The target, an HPr family phosphocarrier protein from Bacillus mesophilus: MKSGRINAKDMVTIVQTANNFKSSIVLHVENKIVDVKSFLGLTVSLLSKSSPYKLEVHGDDEEVAKKEMKEAFKEYGIEVEV

The starting antibody Fv, numbered sequentially along each chain: VH: QVQLVQSGAEVKKPGSSVKVSCKASGGTFRDTYVSWVRQAPGQGLEWMGWIVPTLNMPNYAQKFQGRVIITADESSNTAYMELNSLKSEDTAVYYCAKQEFGIYYDSDGNPEYYPPIWGQGTMVTVSS VL: DIVLTQTPLSLPVSLGDQASISCRSSQSLSSRYGNTKLHWYLQKPGQSPKLLIYKVSNRASGVPDRFSGSGSGTDFTLKISRVEAEDLGVYFCSQETILAEYTFGAGTKLELK

Predicted structure:
Amino acid sequence: MKSGRINAKDMVTIVQTANNFKSSIVLHVENKIVDVKSFLGLTVSLLSKSSPYKLEVHGDDEEVAKKEMKEAFKEYGIEVEV
Amino acid sequence: QVQLVQSGAEVKKPGSSVKVSCKASGGTFRDTYVSWVRQAPGQGLEWMGWIVPTLNMPNYAQKFQGRVIITADESSNTAYMELNSLKSEDTAVYYCAKQEFGIYYDSDGNPEYYPPIWGQGTMVTVSS
Amino acid sequence: DIVLTQTPLSLPVSLGDQASISCRSSQSLSSRYGNTKLHWYLQKPGQSPKLLIYKVSNRASGVPDRFSGSGSGTDFTLKISRVEAEDLGVYFCSQETILAEYTFGAGTKLELK
């Protein structure tokens, strides 16, 4: 992941976006599964671990959530598989 | 299993400092954060701050900003809380607590969060 | 800053009673769709606090189903359907900000009449 810089402040925005959805939203990174609605878990994962990042979304609004979350990560140069 | 073992009780004079240690045995600080919470005698719980050891990234409660220093040594699996300029109202039991990030799926396929693990507490008495 | 007000501060019960403990926040803890970070802990005498309920209504692993949590906005409740001797102690609610910063209520002592 080299196209942009991640910092902790950017993660607040991603977490806030995730909290707009009813669906569960988790990120698979290395051998860890992290709740994207959790600032500390997400921040540590993206600052200390390497791609690939796989997004897993389940719930009534999952299709909207998948689309918006993929775009939210992309705004900070983070590519996630869905 | 994983335990957090804290340093022993301390008696301090006003104006001095205290540094409490919190060592993880049977586990590591990888993928965790460590919180510090105190409880004055007969009182409720008061959050002081946390640290993410792998990033050396602390966060302090506003009340303690400028007086508290939270550090960690990942290689020794030990976290530390130092409180400066002690006053009698700092008399309390000081707890560390460790929270692992992430979730796991149980045998039924349901997501679960790791429970926090607490140290035994360290009594700090500030008296002249 | 958020203030959590627990009522009652002392709750005398007989074993087998239903118990209900209230936690009220000075500000809404609203989060869209189930991520309200309001938690409940039990502290028995001489012990560290133990998590009972996280995010309003989710029981922590190993917590009996006689414990339930509910609420939204500013008003939250912990219920014990049938109090057992092991349930005695001090109950705290807490809230967690998006940055994992915590505030605790003053506690409710559940004790025998």

The site spanned two helices and a neighboring strand. VH covered target L40, G41, V44 and L47 on one helix, while CDR-H3 ran along the strand from K32 to D35. VL reached F39 and the stretch from V12 to K22. All structures and effects described here were computed, not measured.

## Mutant 1: VL L99I

In silico, VL L99I raised affinity for the target. Both side chains at this CDR-L3 position lay against target F39, so the contacts did not explain the gain, though branching nearer the backbone may have improved the fit. This mutant became the running best.

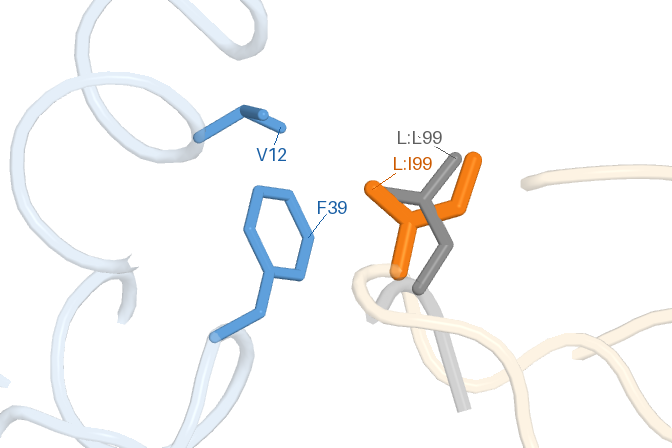
VL L99I beside target V12 and F39, with the old side chain gray, the new one orange and target residues blue. Only one of the repeated predictions is pictured each time, with dashes for its possible hydrogen bonds; the discussion ignores those that don't recur across predictions.

## Mutant 2: VH I103V/Y105L

Following VH I103V/Y105L, the binder was predicted to bind more strongly. V103 kept the backbone hydrogen bond to target I33 and added contact with V34, while L105 touched V26 as well as I33. Compact aliphatic side chains apparently suited these nonpolar strand residues. VH D31 also replaced VH E100 as the salt-bridge partner of target K32. Both mutations were carried forward.

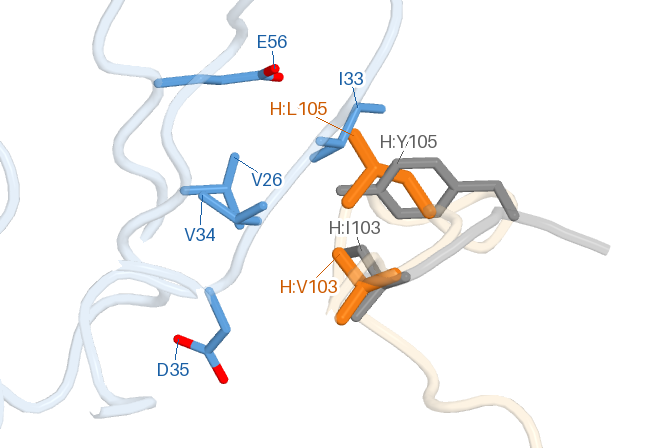
VH I103V/Y105L with target V26, I33, V34, D35 and E56.

## Mutant 3: VH Y113K

The VH Y113K mutation compromised predicted affinity. Tyrosine had rested against target D35 and hydrogen-bonded to it. Lysine, despite its complementary charge, made no lasting contact, perhaps because its flexible chain lacked the ring's ability to hold a polar group in place. Y113 was retained.

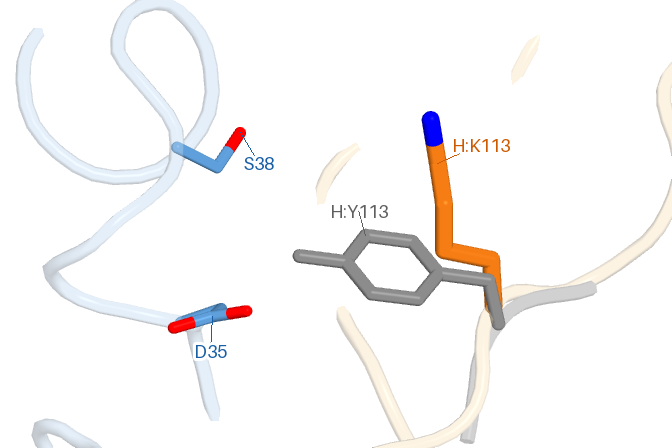
VH Y113K with target D35 and S38.

## Mutant 4: VL K37Y/I99N

With VL K37Y/I99N, computed affinity fell sharply. Position 37 only grazed the target with either side chain. N99 gave up target F39, and neighboring VL I98 lost target V12. A polar amide probably suited this nonpolar patch poorly, although the tyrosine could have shared the blame. Neither was kept.

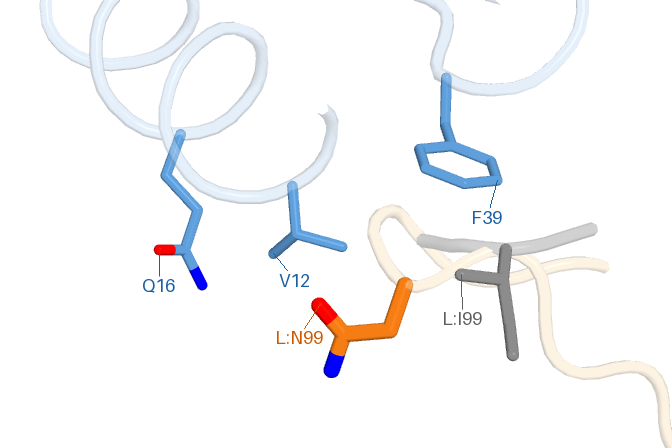
VL I99N with target V12, Q16 and F39.

## Mutant 5: VH D31N/F101Y

VH D31N/F101Y gave a worse binder in the model. Neutral N31 still touched target K32 but lost the salt bridges to K32 and K49. Y101 kept target G41 and V44 but lost V34. Removing the charge or bringing a hydroxyl to a nonpolar surface could each have been costly, and the pair was dropped.

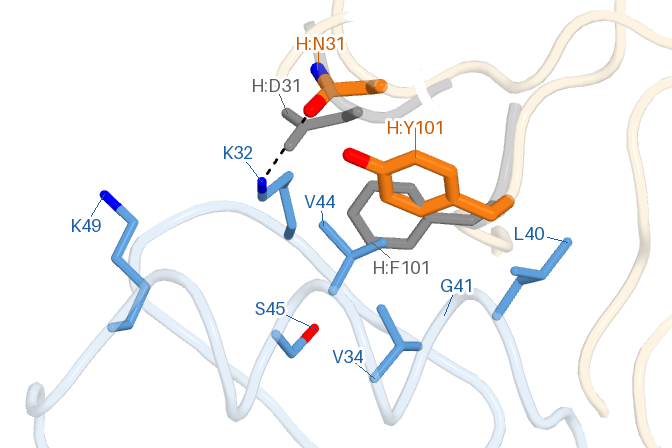
VH D31N/F101Y with target K32, V34, G41, V44 and K49 among the residues drawn.

## Mutant 6: VL Y33E/I99V

In silico, VL Y33E/I99V left affinity about the same. Glutamate lay along target N20, F21 and K22 as tyrosine had, and valine still met F39. VL K37 gained a hydrogen bond to the backbone of target K37. Both positions seemed tolerant, unless opposing effects canceled. The running best stood.

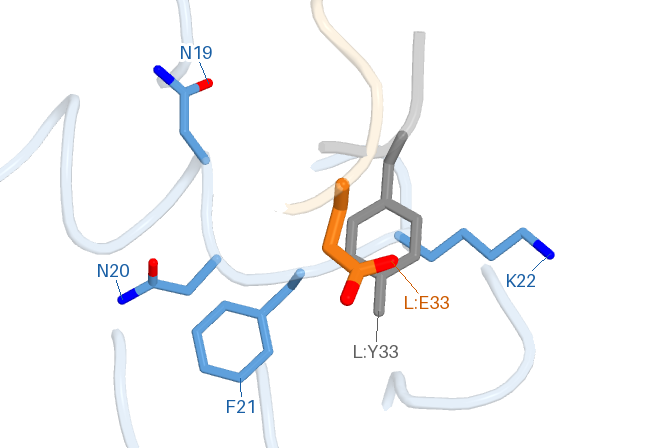
VL Y33E with target N19, N20, F21 and K22.

## Mutant 7: VH G109S, VL R32P

Following VH G109S/VL R32P, the binder was expected to bind more weakly. G109 had brushed target S24 and H58, whereas serine made no stable contact. Position 32 stayed marginal, but nearby VL N35 lost its hydrogen bond to target N19. Replacing glycine and introducing proline both restrict the backbone, so either loop may have been distorted. Both mutations were discarded.

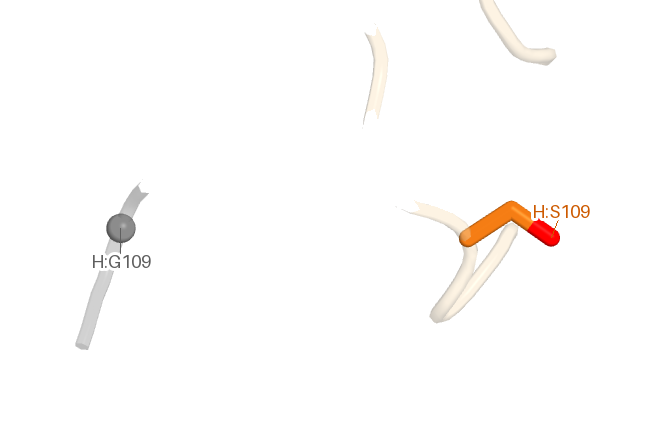
VH G109S, with the old binder laid onto the new pose and no target residue close enough to draw.

## Mutant 8: VH F101L/G102L

The VH F101L/G102L mutations boosted predicted affinity. L101 traded target V34 for L40 while keeping G41 and V44. Where glycine had only skimmed the strand, L102 leaned on target K32, presumably against its aliphatic stem. Better nonpolar coverage between helix and strand was a plausible cause, though the two contributions were not separated. This became the running best.

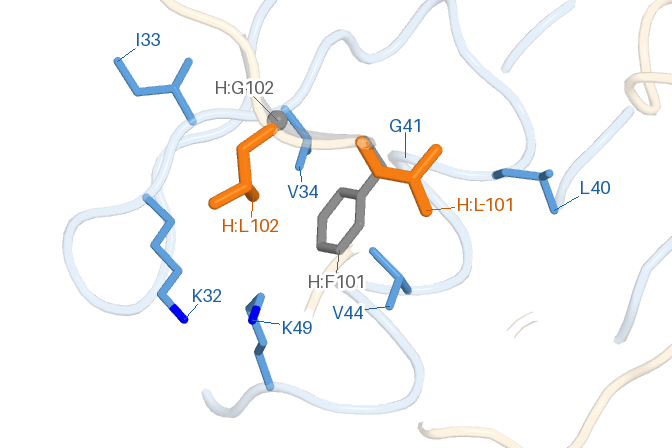
VH F101L/G102L with target residues including K32, V34, L40, G41 and V44.

## Mutant 9: VH W50V

With VH W50V, modelled affinity fell. The broad indole in CDR-H2 had covered target F39 and L40, whereas valine scarcely reached L40 and probably left a gap. The salt bridge from VH D31 to target K49 also disappeared, and new hydrogen bonds elsewhere did not compensate. W50 stayed.

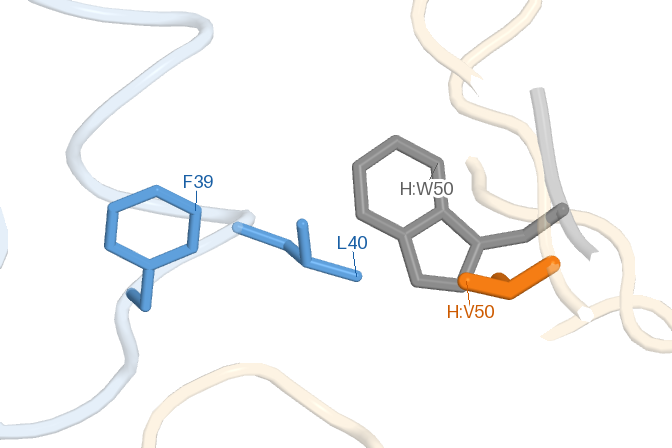
VH W50V with target F39 and L40.

## Mutant 10: VH L55R/L102Y

VH L55R/L102Y made a worse binder by prediction. Arginine exchanged leucine's contacts with target T43, L47 and S48 for a hydrogen bond to the V44 backbone. Y102 spread across target K32, I33 and V34, but VH W50 lost target F39. Weaker nonpolar packing on the helix may have outweighed the additions. Neither mutation was kept.

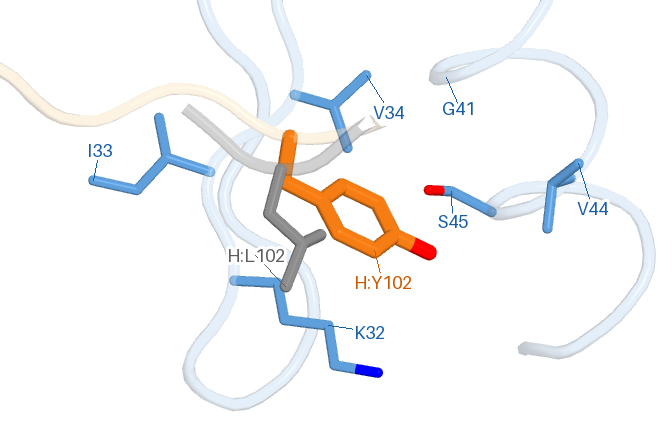
VH L102Y with target K32, I33, V34, G41, V44 and S45.

## Mutant 11: VH V52W, VL A100L

In silico, VH V52W/VL A100L lowered affinity greatly. Both original residues had touched target L40. L100 still did, but W52 reached to target T43 and L47, which VH L55 lost. This suggested crowding where small side chains had fitted, and both mutations were dropped.

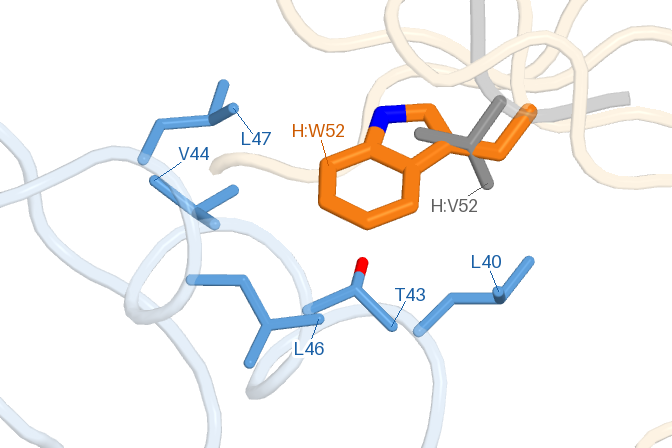
VH V52W with target L40, T43, V44, L46 and L47.

## Mutant 12: VH P111G/Y113R

Following VH P111G/Y113R, predicted binding was weaker. Proline had sat against target V26 and D35, and tyrosine had hydrogen-bonded to D35. Neither replacement held on to the target. Arginine, like lysine earlier, formed no salt bridge, and glycine may have loosened the loop, since VH G109 lost its backbone hydrogen bond to target S24. The running best was unchanged.

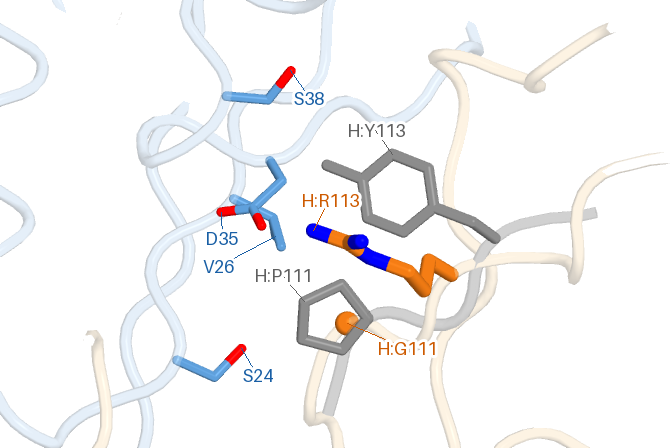
VH P111G/Y113R with target S24, V26, D35 and S38.

## Mutant 13: VL I99T

The VL I99T mutation largely spared computed affinity. Threonine kept the contact with target F39. Like isoleucine and valine, but unlike leucine and asparagine, it branches at the beta carbon, so shape may have mattered more here than strict hydrophobicity. I99 remained.

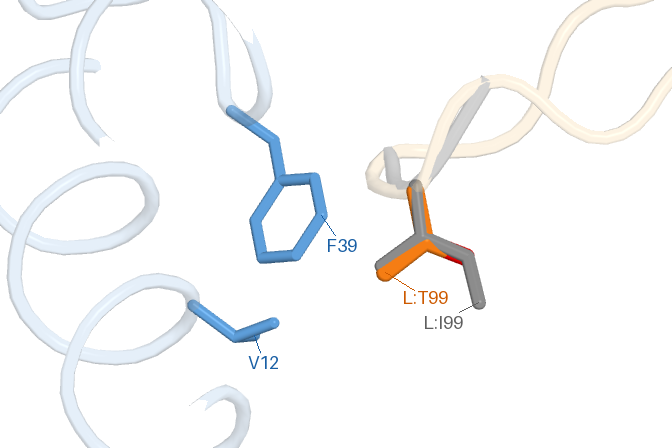
VL I99T with target V12 and F39.

## Mutant 14: VH L55I

With VH L55I, predicted affinity stayed about where it was. Isoleucine kept target L47 and exchanged T43 and S48 for V44, which VH V52 and T54 now also touched. The helix seemed to accept either arrangement of nonpolar contacts. L55 was retained.

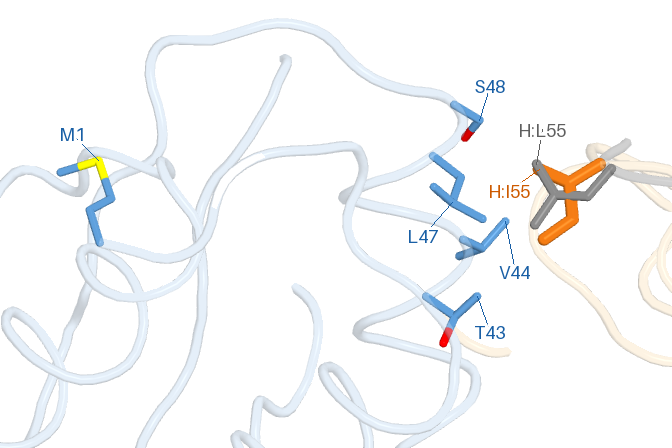
VH L55I with target M1, T43, V44, L47 and S48.

## Mutant 15: VH Y33L/L55Y

VH Y33L/L55Y produced a far worse binder in the model. L33 still met target L40, but Y55 held only L47. VH W50 lost target F39, VH L101 lost G41, and VH D31 lost its salt bridge to K49. These scattered losses suggested a shifted fit, which either mutation could have caused. Both were discarded.

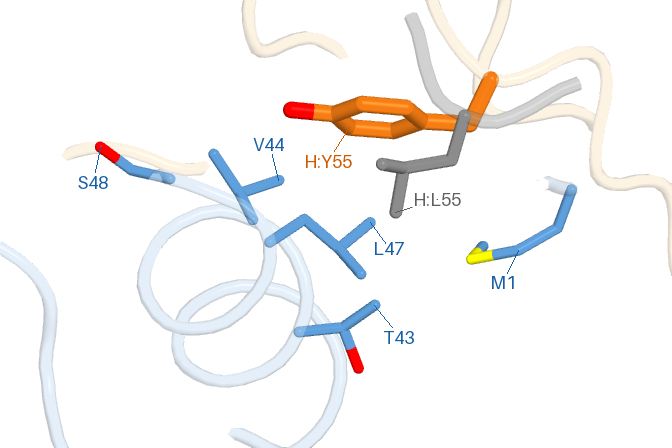
VH L55Y with target M1, T43, V44, L47 and S48.

## Mutant 16: VH L55F/N110H

In silico, VH L55F/N110H made little difference to affinity. Phenylalanine lay against target V44 and L47, as isoleucine had, so a ring seemed tolerable there. Unlike the marginal asparagine, H110 touched target H58 and hydrogen-bonded to S24, but VH G109 lost its own bond to S24, perhaps an even trade. The pair was not adopted.

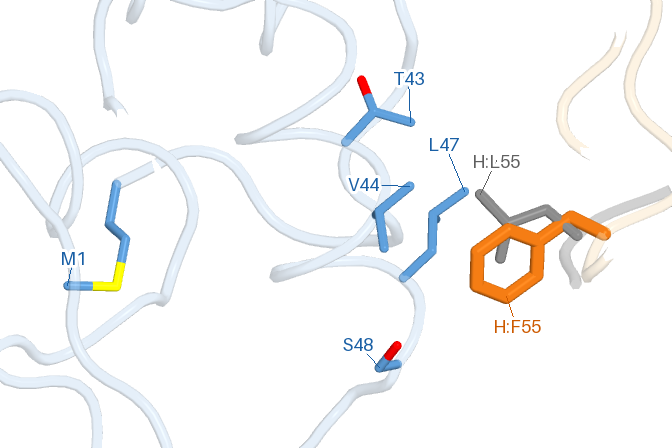
VH L55F with target M1, T43, V44, L47 and S48.

## What the predictions favored

The best design was mutant 8, which carried VH F101L/G102L/I103V/Y105L and VL L99I and was predicted to bind far better than the start: VH: QVQLVQSGAEVKKPGSSVKVSCKASGGTFRDTYVSWVRQAPGQGLEWMGWIVPTLNMPNYAQKFQGRVIITADESSNTAYMELNSLKSEDTAVYYCAKQELLVYLDSDGNPEYYPPIWGQGTMVTVSS VL: DIVLTQTPLSLPVSLGDQASISCRSSQSLSSRYGNTKLHWYLQKPGQSPKLLIYKVSNRASGVPDRFSGSGSGTDFTLKISRVEAEDLGVYFCSQETIIAEYTFGAGTKLELK

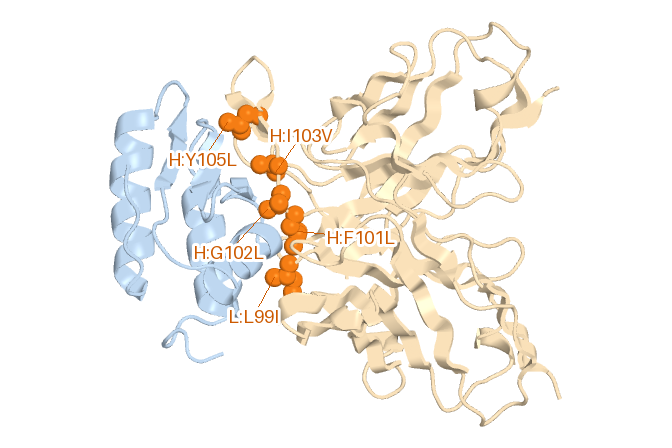
The final complex, with the target pale blue, the binder pale orange and side chains that differ from the start as orange spheres.

The predictions favored close nonpolar cover of the target helix from F39 to L47. That meant a large aromatic at VH 50, leucine at VH 101, and leucine, isoleucine or phenylalanine at VH 55. Around target L40, they favored keeping VH Y33 and the small VH V52 and VL A100. VL 99, facing target F39, did best with a beta-branched residue.

Along the strands, they favored aliphatic residues at VH 102, 103 and 105, with the backbone hydrogen bond to target I33 intact and VH G109 and P111 in place. Polar support came from acidic VH D31 facing target K32 and K49, and from VH Y113 facing D35.

The changes to avoid were shrinking VH W50 and placing a cation at VH 113. On the less certain evidence of paired mutations, the predictions also disfavored extra bulk at VH 52 and VL 100, arginine or tyrosine at VH 55, asparagine at VL 99, proline at VL 32, and loss of the charge at VH 31.